The target's surface here poses a mixed problem. Two helices and nearby loops form a greasy strip of Y29, A30, V33 and V45, and charge crowds its edges: R26, R32 and R35 on one side, D41 and E47 on the other. A binder has to bury the strip and still answer both kinds of charge. The target is a MarR family transcriptional regulator from Xanthomonadaceae, a family of DNA-binding proteins.

Target sequence: MAFKRHPSELAKFIQNAKGENCVRARLWYAMRVLRSFTVSDLLAVAEIENRRTTSSFLNTLARAGFLVARRGNRGRREETSFRLARNSGPQCPAVLRNGAAVWDFNTNTEHPVK

The binder is a 66-residue minibinder with three helices. Helix 1 lies along the strip, while helices 2 and 3 add contacts around Y29, R32 and V33.

Starting binder: QPISAKEWNRRFFRSLVKVMRRRGIEMSKKYREKLKKIYKENPNPSDLEKEIQEILEEVEEENKKQ

The two are predicted to dock like this:
């Protein structure tokens, strides 16, 4: 999807992202502070209870190139670890089109989820 | 029920210490007090992200001496 959206669509898009952003903004801040983390790390520092939605968000960001995931050692029951790969700024990325893309508000760019 | 920015910062700092300890990184009192002060006095700690990161880097360097 191109960046050349109509201004009213961009405003609507931002408003929709803000509707979910309280939790995700806290997650993004935590990611930028920790730089390397697991889902459990983020749940603890951001005081978030919903593991499933947090894990889904991290995986979406990883598929869009914002994070690099390293699978944990299953024999030792280690969680997947994530490292912040794209730290463009303080504004939390927004997930578009039910997970098909991620919008970077700091650079106003769209990143496909692969 | 939003919690205040001050209360959120306090909880975040406490949890950060616990997460670092879980990773084998113990913060000395010097650095704990520096970070505690930042989170206590600044409602939006994102404005001080660089200072926070510098402190965390110093913590990691101190832990390498052990």
């Amino acid at each position: 999807m191109a960046f050349k959206r109509h201004p009213s669509e961009l405003a609507k898009f931002i408003q929709n992202a803000k509707g979910e952003n309280c939790v995700r903004a806290r997650l993004w801040y935590a990611m930028r502070v920790l730089r390397s983390f697991t889902v459990s790390d983020l749940l603890a520092v951001a005081e978030i209870e919903n593991r499933r939605t947090t894990s889904s968000f991290l995986n979406t960001l990883a598929r869009a190139g914002f994070l690099v995931a390293r699978r944990g050692n299953r024999g030792r029951r280690e969680e997947t670890s994530f490292r912040l790969a794209r730290n463009s700024g303080p504004q939390c990325p927004a997930v578009l089109r039910n997970g098909a893309a991620v919008w970077d508000f700091n650079t106003n760019t769209e990143h496909p989820v692969k | 029920q939003p919690i205040s920015a001050k209360e959120w910062n306090r909880r975040f700092f406490r949890s950060l210490v616990k997460v670092m300890r879980r990773r084998g990184i113990e913060m000395s009192k010097k650095y704990r007090e520096k970070l505690k002060k930042i989170y206590k006095e600044n409602p939006n700690p994102s404005d001080l992200e660089k200072e926070i990161q510098e402190i965390l880097e110093e913590v990691e360097e101190e832990n390498k001496k052990q």

All structures and outcomes here are computed, and no experiment has confirmed any of them. Each step is judged against the template, meaning the best design so far.

Step 1 makes two mutations, F12Y and L56Y. F12, on helix 1, packs against the target's Y29, A30, V33 and V45; L56, on helix 3, only grazes V33. Seemingly, the double variant's predicted affinity for the target is far lower than the template's. The model no longer places the binder with confidence, so there are no new contacts to read. One possible reason is that F12Y puts a polar hydroxyl into a greasy pocket, but L56Y changes too, and the two can't be separated. The template stays as it was.

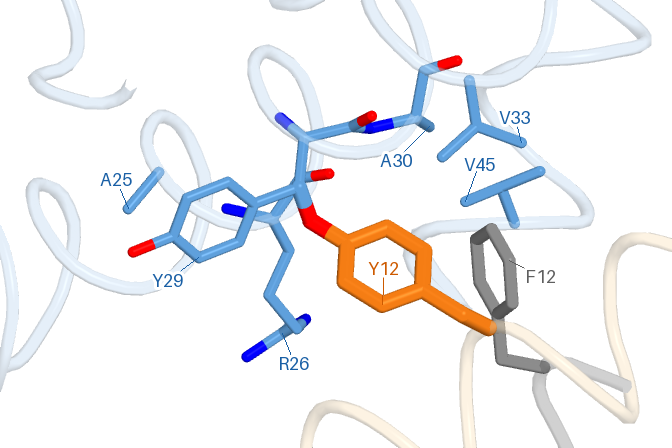
Close-up of F12Y near the target's Y29, A30, V33 and V45, with the old side chain in gray, the new one in orange and target residues in blue. Throughout, dashed lines are the polar contacts of just the one model drawn; the description keeps to bonds found in a majority of the models.

Step 2 pairs R23K with E49Q. On helix 1, R23 forms a salt bridge with the target's D41 and hydrogen-bonds to the backbone of S36. On helix 3, E49 packs on R32 and forms a salt bridge with it. Our model suggests that the pair enhances recognition of the target. K23 keeps the salt bridge to D41 but not the S36 bond, and Q49 trades its salt bridge for a hydrogen bond to the backbone of R32. These contacts don't explain the gain, since they show no clear addition. Both mutations carry forward.

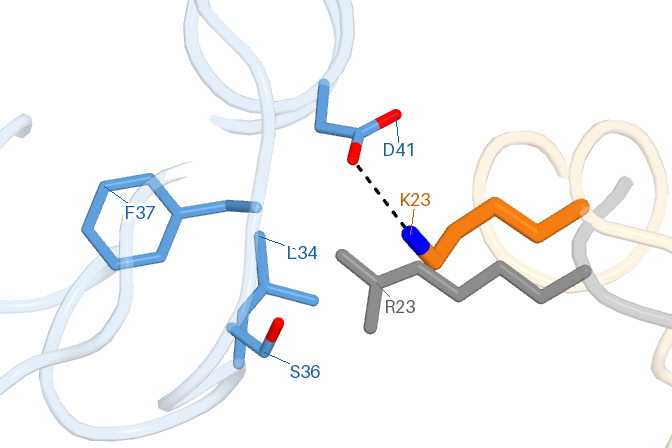
Close-up of R23K with the target's L34, S36, F37 and D41.

Step 3 tries F12Y again, now with Q53E. F12 still packs on Y29, A30, V33 and V45, and Q53, on helix 3, hydrogen-bonds to the backbone of R32 and V33. The variant's predicted binding is far weaker than the template's. Again no trustworthy placement emerges. The tyrosine hydroxyl may be a poor fit for nonpolar surroundings, though Q53E could share the blame. Neither mutation is kept.

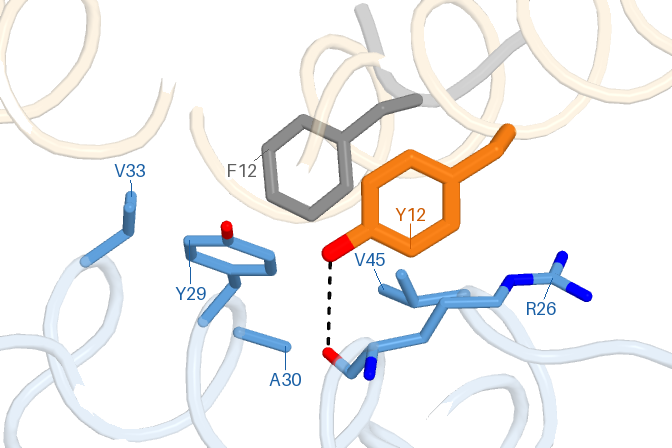
Close-up of F12Y with the target's R26, Y29, A30, V33 and V45.

Step 4 combines M20Y and R22K, both on helix 1. M20 makes no lasting contact with the target, and R22 lies only lightly against S40 and A44. When introduced into this binder, the two mutations are predicted to improve binding. Y20 now just reaches L34, and K22 forms a salt bridge with D41. On helix 3, Q49 packs on R32, while E57 and E60 form salt bridges with R35. The likeliest reason is better charge pairing, but the model doesn't show which mutation matters more. Both join the template.

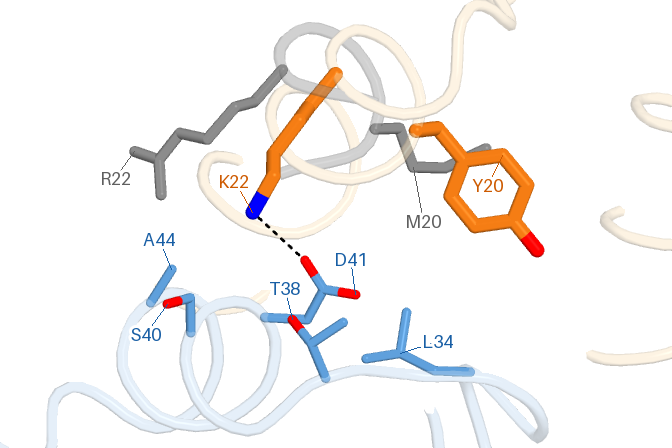
Close-up of R22K and M20Y with the target's L34, T38, S40, D41 and A44.

Step 5 is a single mutation, Y39F, on helix 2. Y39 packs on the target's Y29 and hydrogen-bonds to it. Bottom line on Y39F: poorer predicted binding. F39 only skims Y29 and V33, and the hydrogen bond is gone. Phenylalanine has no hydroxyl with which to make it, which probably accounts for the loss. Y39 stays.

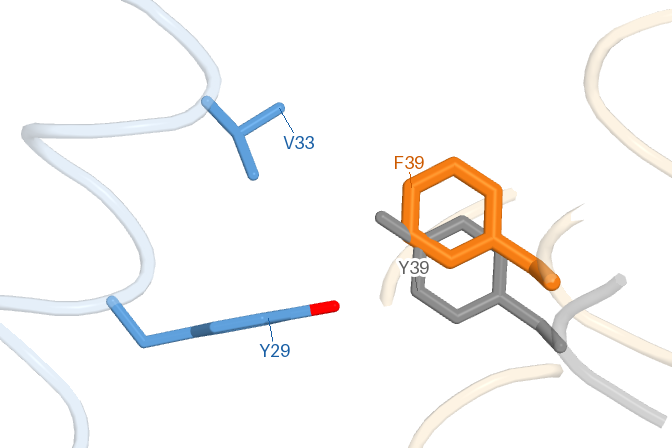
Close-up of Y39F with the target's Y29 and V33.

Step 6 returns to position 12 with F12W alone. The phenylalanine packs on Y29, A30, V33 and V45. For this binder, F12W is predicted to hinder binding severely. W12 touches the same four residues, yet three neighbors lose contacts: L16 with V33, and both Y39 and P45 with Y29. The larger indole ring may push the binder out of its best fit. F12 remains in the template.

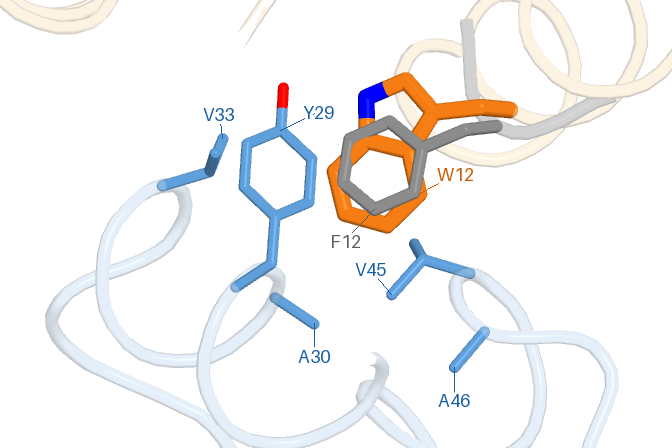
Close-up of F12W with the target's Y29, A30, V33, V45 and A46.

Step 7 is V19M on helix 1, where V19 packs against D41 and V45. Seemingly, the V19M variant's predicted affinity for the target is far lower than the template's. M19 reaches L34, D41 and A44 but gives up V45. Around it, S15 gains a hydrogen bond to E47, L16 shifts from V33 to V45, and E60 loses its salt bridge with R35. A longer side chain probably disturbs a snug fit. V19 stays.

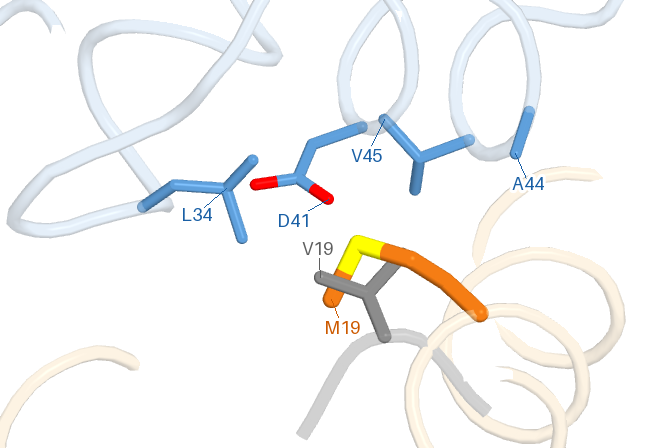
Close-up of V19M with the target's L34, D41, A44 and V45.

Step 8 pairs S15R with Q49E, the second restoring the starting residue. S15, on helix 1, packs on V45; Q49, on helix 3, packs on R32 and hydrogen-bonds to its backbone. Our model suggests that the pair enhances recognition of the target. R15 forms a salt bridge with E47, packs on A44, V45 and E47, and hydrogen-bonds to the backbone of A44. E49 regains its salt bridge with R32, and Y20 now packs on L34. Each new charge faces its opposite, a plausible reason for the gain, though the share of each mutation is unknown. Both carry forward.

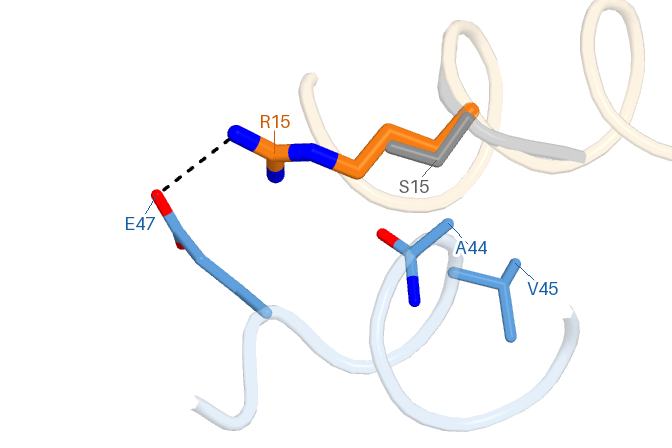
Close-up of S15R with the target's A44, V45 and E47.

Step 9 puts lysine at the same two positions, R15K and E49K. In the template, R15 has the E47 salt bridge and the A44 contacts just described, and E49 has its salt bridge with R32. The double variant's predicted binding is weaker than the template's. K15 keeps the salt bridge and packs on A44 and V45, but loses the backbone hydrogen bond. K49 finds no steady partner. Lysine at 49 would set positive charge near R32, which may explain much of the loss, but R15K isn't tested alone. The template keeps R15 and E49.

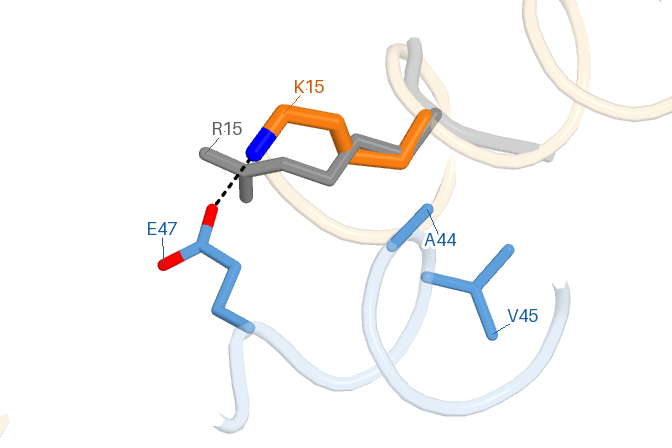
Close-up of R15K with the target's A44, V45 and E47.

Step 10 changes two neighbors on helix 1, R11M and F12L. R11 forms a salt bridge with E47, and F12 packs on Y29, A30, V33 and V45. When introduced into this binder, the pair is predicted to impair binding severely. The model gives no reliable placement. Methionine can't pair with E47's charge and leucine has no aromatic ring; either loss, or both, could be responsible. Both mutations are dropped.

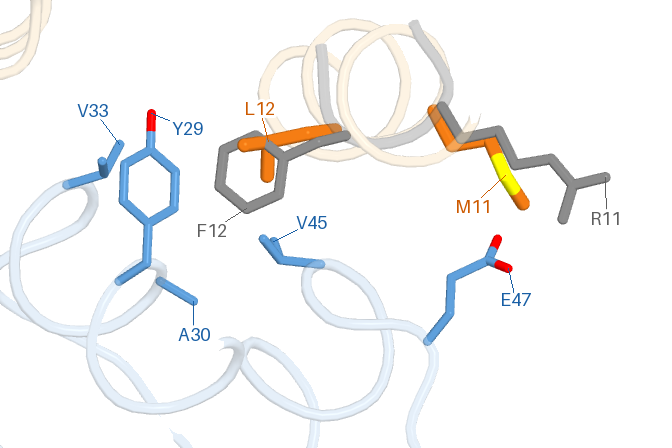
Close-up of F12L and R11M with the target's Y29, A30, V33, V45 and E47.

Step 11 is L16G, in the middle of helix 1, where L16 packs on V33 and V45. Bottom line on L16G: far poorer predicted binding. The binder's position can't be trusted here either. Glycine has no side chain to cover the two valines, which is probably reason enough. L16 stays.

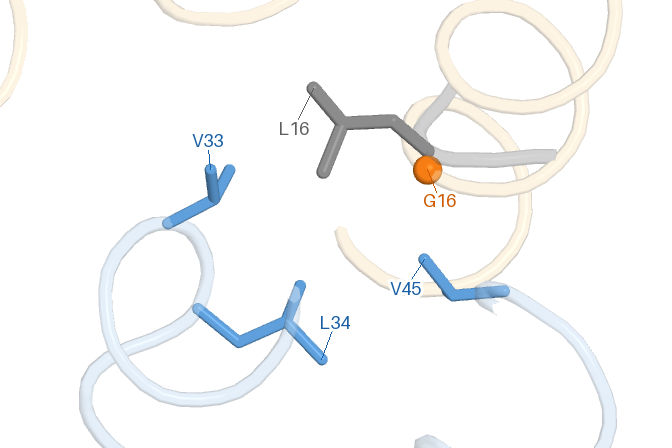
Close-up of L16G with the target's V33, L34 and V45.

Step 12 is S46D, at the start of helix 3, where S46 only brushes Y29. For this binder, S46D is predicted to help binding. D46 packs on Y29 and P90 and forms a salt bridge with R32. An acid beside an arginine is a natural match, and this mutation is tested alone, so the predicted gain is its own. D46 enters the template.

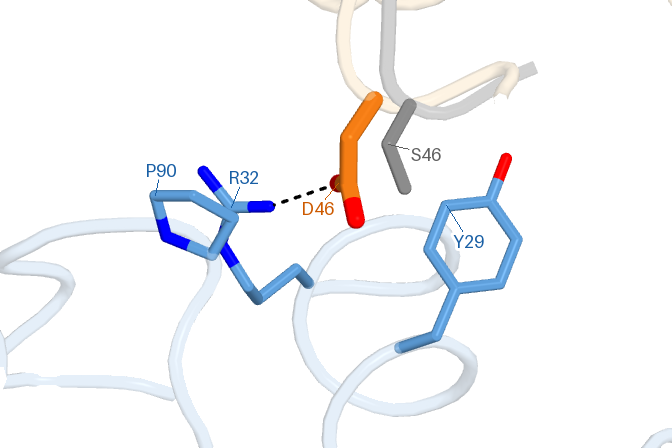
Close-up of S46D with the target's Y29, R32 and P90.

Step 13 tests F12I with D46E. F12 packs on its usual four residues, Y29, A30, V33 and V45, while D46 holds the contacts with Y29, P90 and R32. Seemingly, the double variant's predicted affinity for the target is far lower than the template's. No dependable pose comes back. Isoleucine lacks the flat ring of phenylalanine, a likely factor, but the contribution of D46E stays open. Neither is kept.

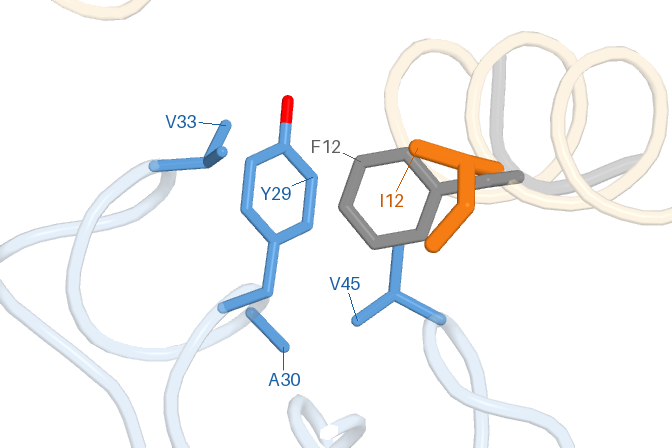
Close-up of F12I, laid onto the earlier design's pose, with the target's Y29, A30, V33 and V45.

Step 14 pairs D46K with E57I, both on helix 3. D46 has its salt bridge with R32 and packs on Y29 and P90; E57 has no steady contact. Our model suggests that the pair hinders recognition of the target. K46 loses every steady contact and I57 only grazes R35. E60 picks up a salt bridge with R35, but W8 no longer packs on Y29 and Q53 loses its hydrogen bond to the backbone of V33. Swapping an acid for a base near R32 is the probable cause, with E57I a lesser unknown. D46 and E57 stay.

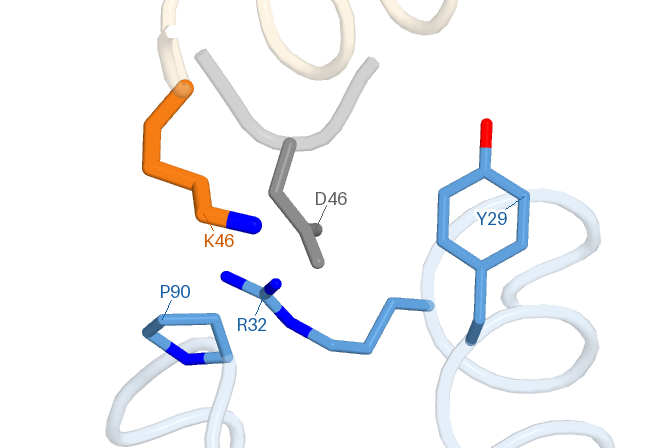
Close-up of D46K with the target's Y29, R32 and P90.

Step 15 trims two greasy side chains, V19A and L56V. V19 packs on D41 and V45, and L56 packs on V33. The pair's predicted binding is far weaker than the template's. It yields no confident placement. Both replacements are smaller and would cover less of the nonpolar surface, a reasonable but unseparated explanation. The template is unchanged.

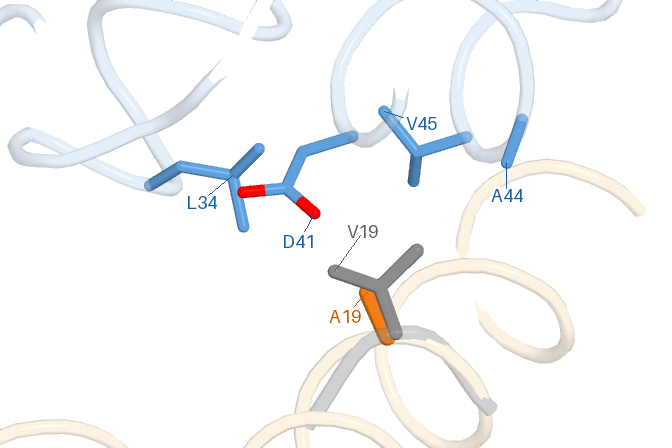
Close-up of V19A, laid onto the earlier design's pose, with the target's L34, D41, A44 and V45.

Step 16 is F12M alone, at the residue that packs on Y29, A30, V33 and V45. When introduced into this binder, F12M is predicted to impair binding severely. The model can't settle the complex. Methionine is nonpolar but has no aromatic ring, which may be what this pocket misses. F12 stays.

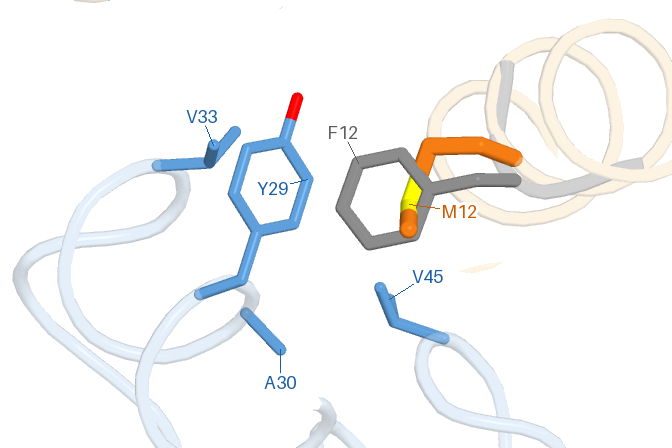
Close-up of F12M with the target's Y29, A30, V33 and V45.

The best design overall is therefore the template set at step 12. It differs from the start by S15R, M20Y, R22K, R23K and S46D, and its predicted binding is far better than the starting binder's.

Final binder: QPISAKEWNRRFFRRLVKVYRKKGIEMSKKYREKLKKIYKENPNPDDLEKEIQEILEEVEEENKKQ

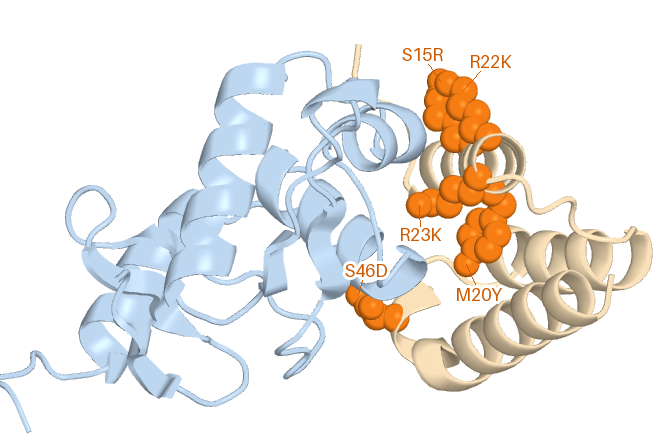
The whole final complex, with the target in pale blue, the binder in pale orange and the side chains that differ from the start as orange spheres.

What the predictions favor is a greasy core with matched charges around it. Position 12 carries the most consistent lesson: it wants phenylalanine. Tryptophan and methionine each fail alone, and tyrosine, leucine and isoleucine fail in company with other mutations. Position 16 needs a real nonpolar side chain such as leucine, not glycine. Position 19 suits valine: the longer methionine is predicted to do much worse, and alanine also does in a pair. L56 adds cover over V33, but it is never tested alone.

Around that core, position 39 wants tyrosine, whose hydroxyl bonds to the target's Y29. Near R32, acids look best: aspartate at 46 has the clearest support, while glutamate at 49 is favored only within pairs, and glutamine there also appears in a winning pair. Lysine at either position goes with poorer predictions. Facing E47 and D41, basic residues fit, with arginine at 11 and 15 and lysine at 22 and 23, though none of these is isolated. Q53 is best left alone, as its bonds to the backbone of R32 and V33 persist in the final design. The main things to avoid are resizing the core side chains, setting positive charge against R32 and, with less certainty, placing polar groups in the strip.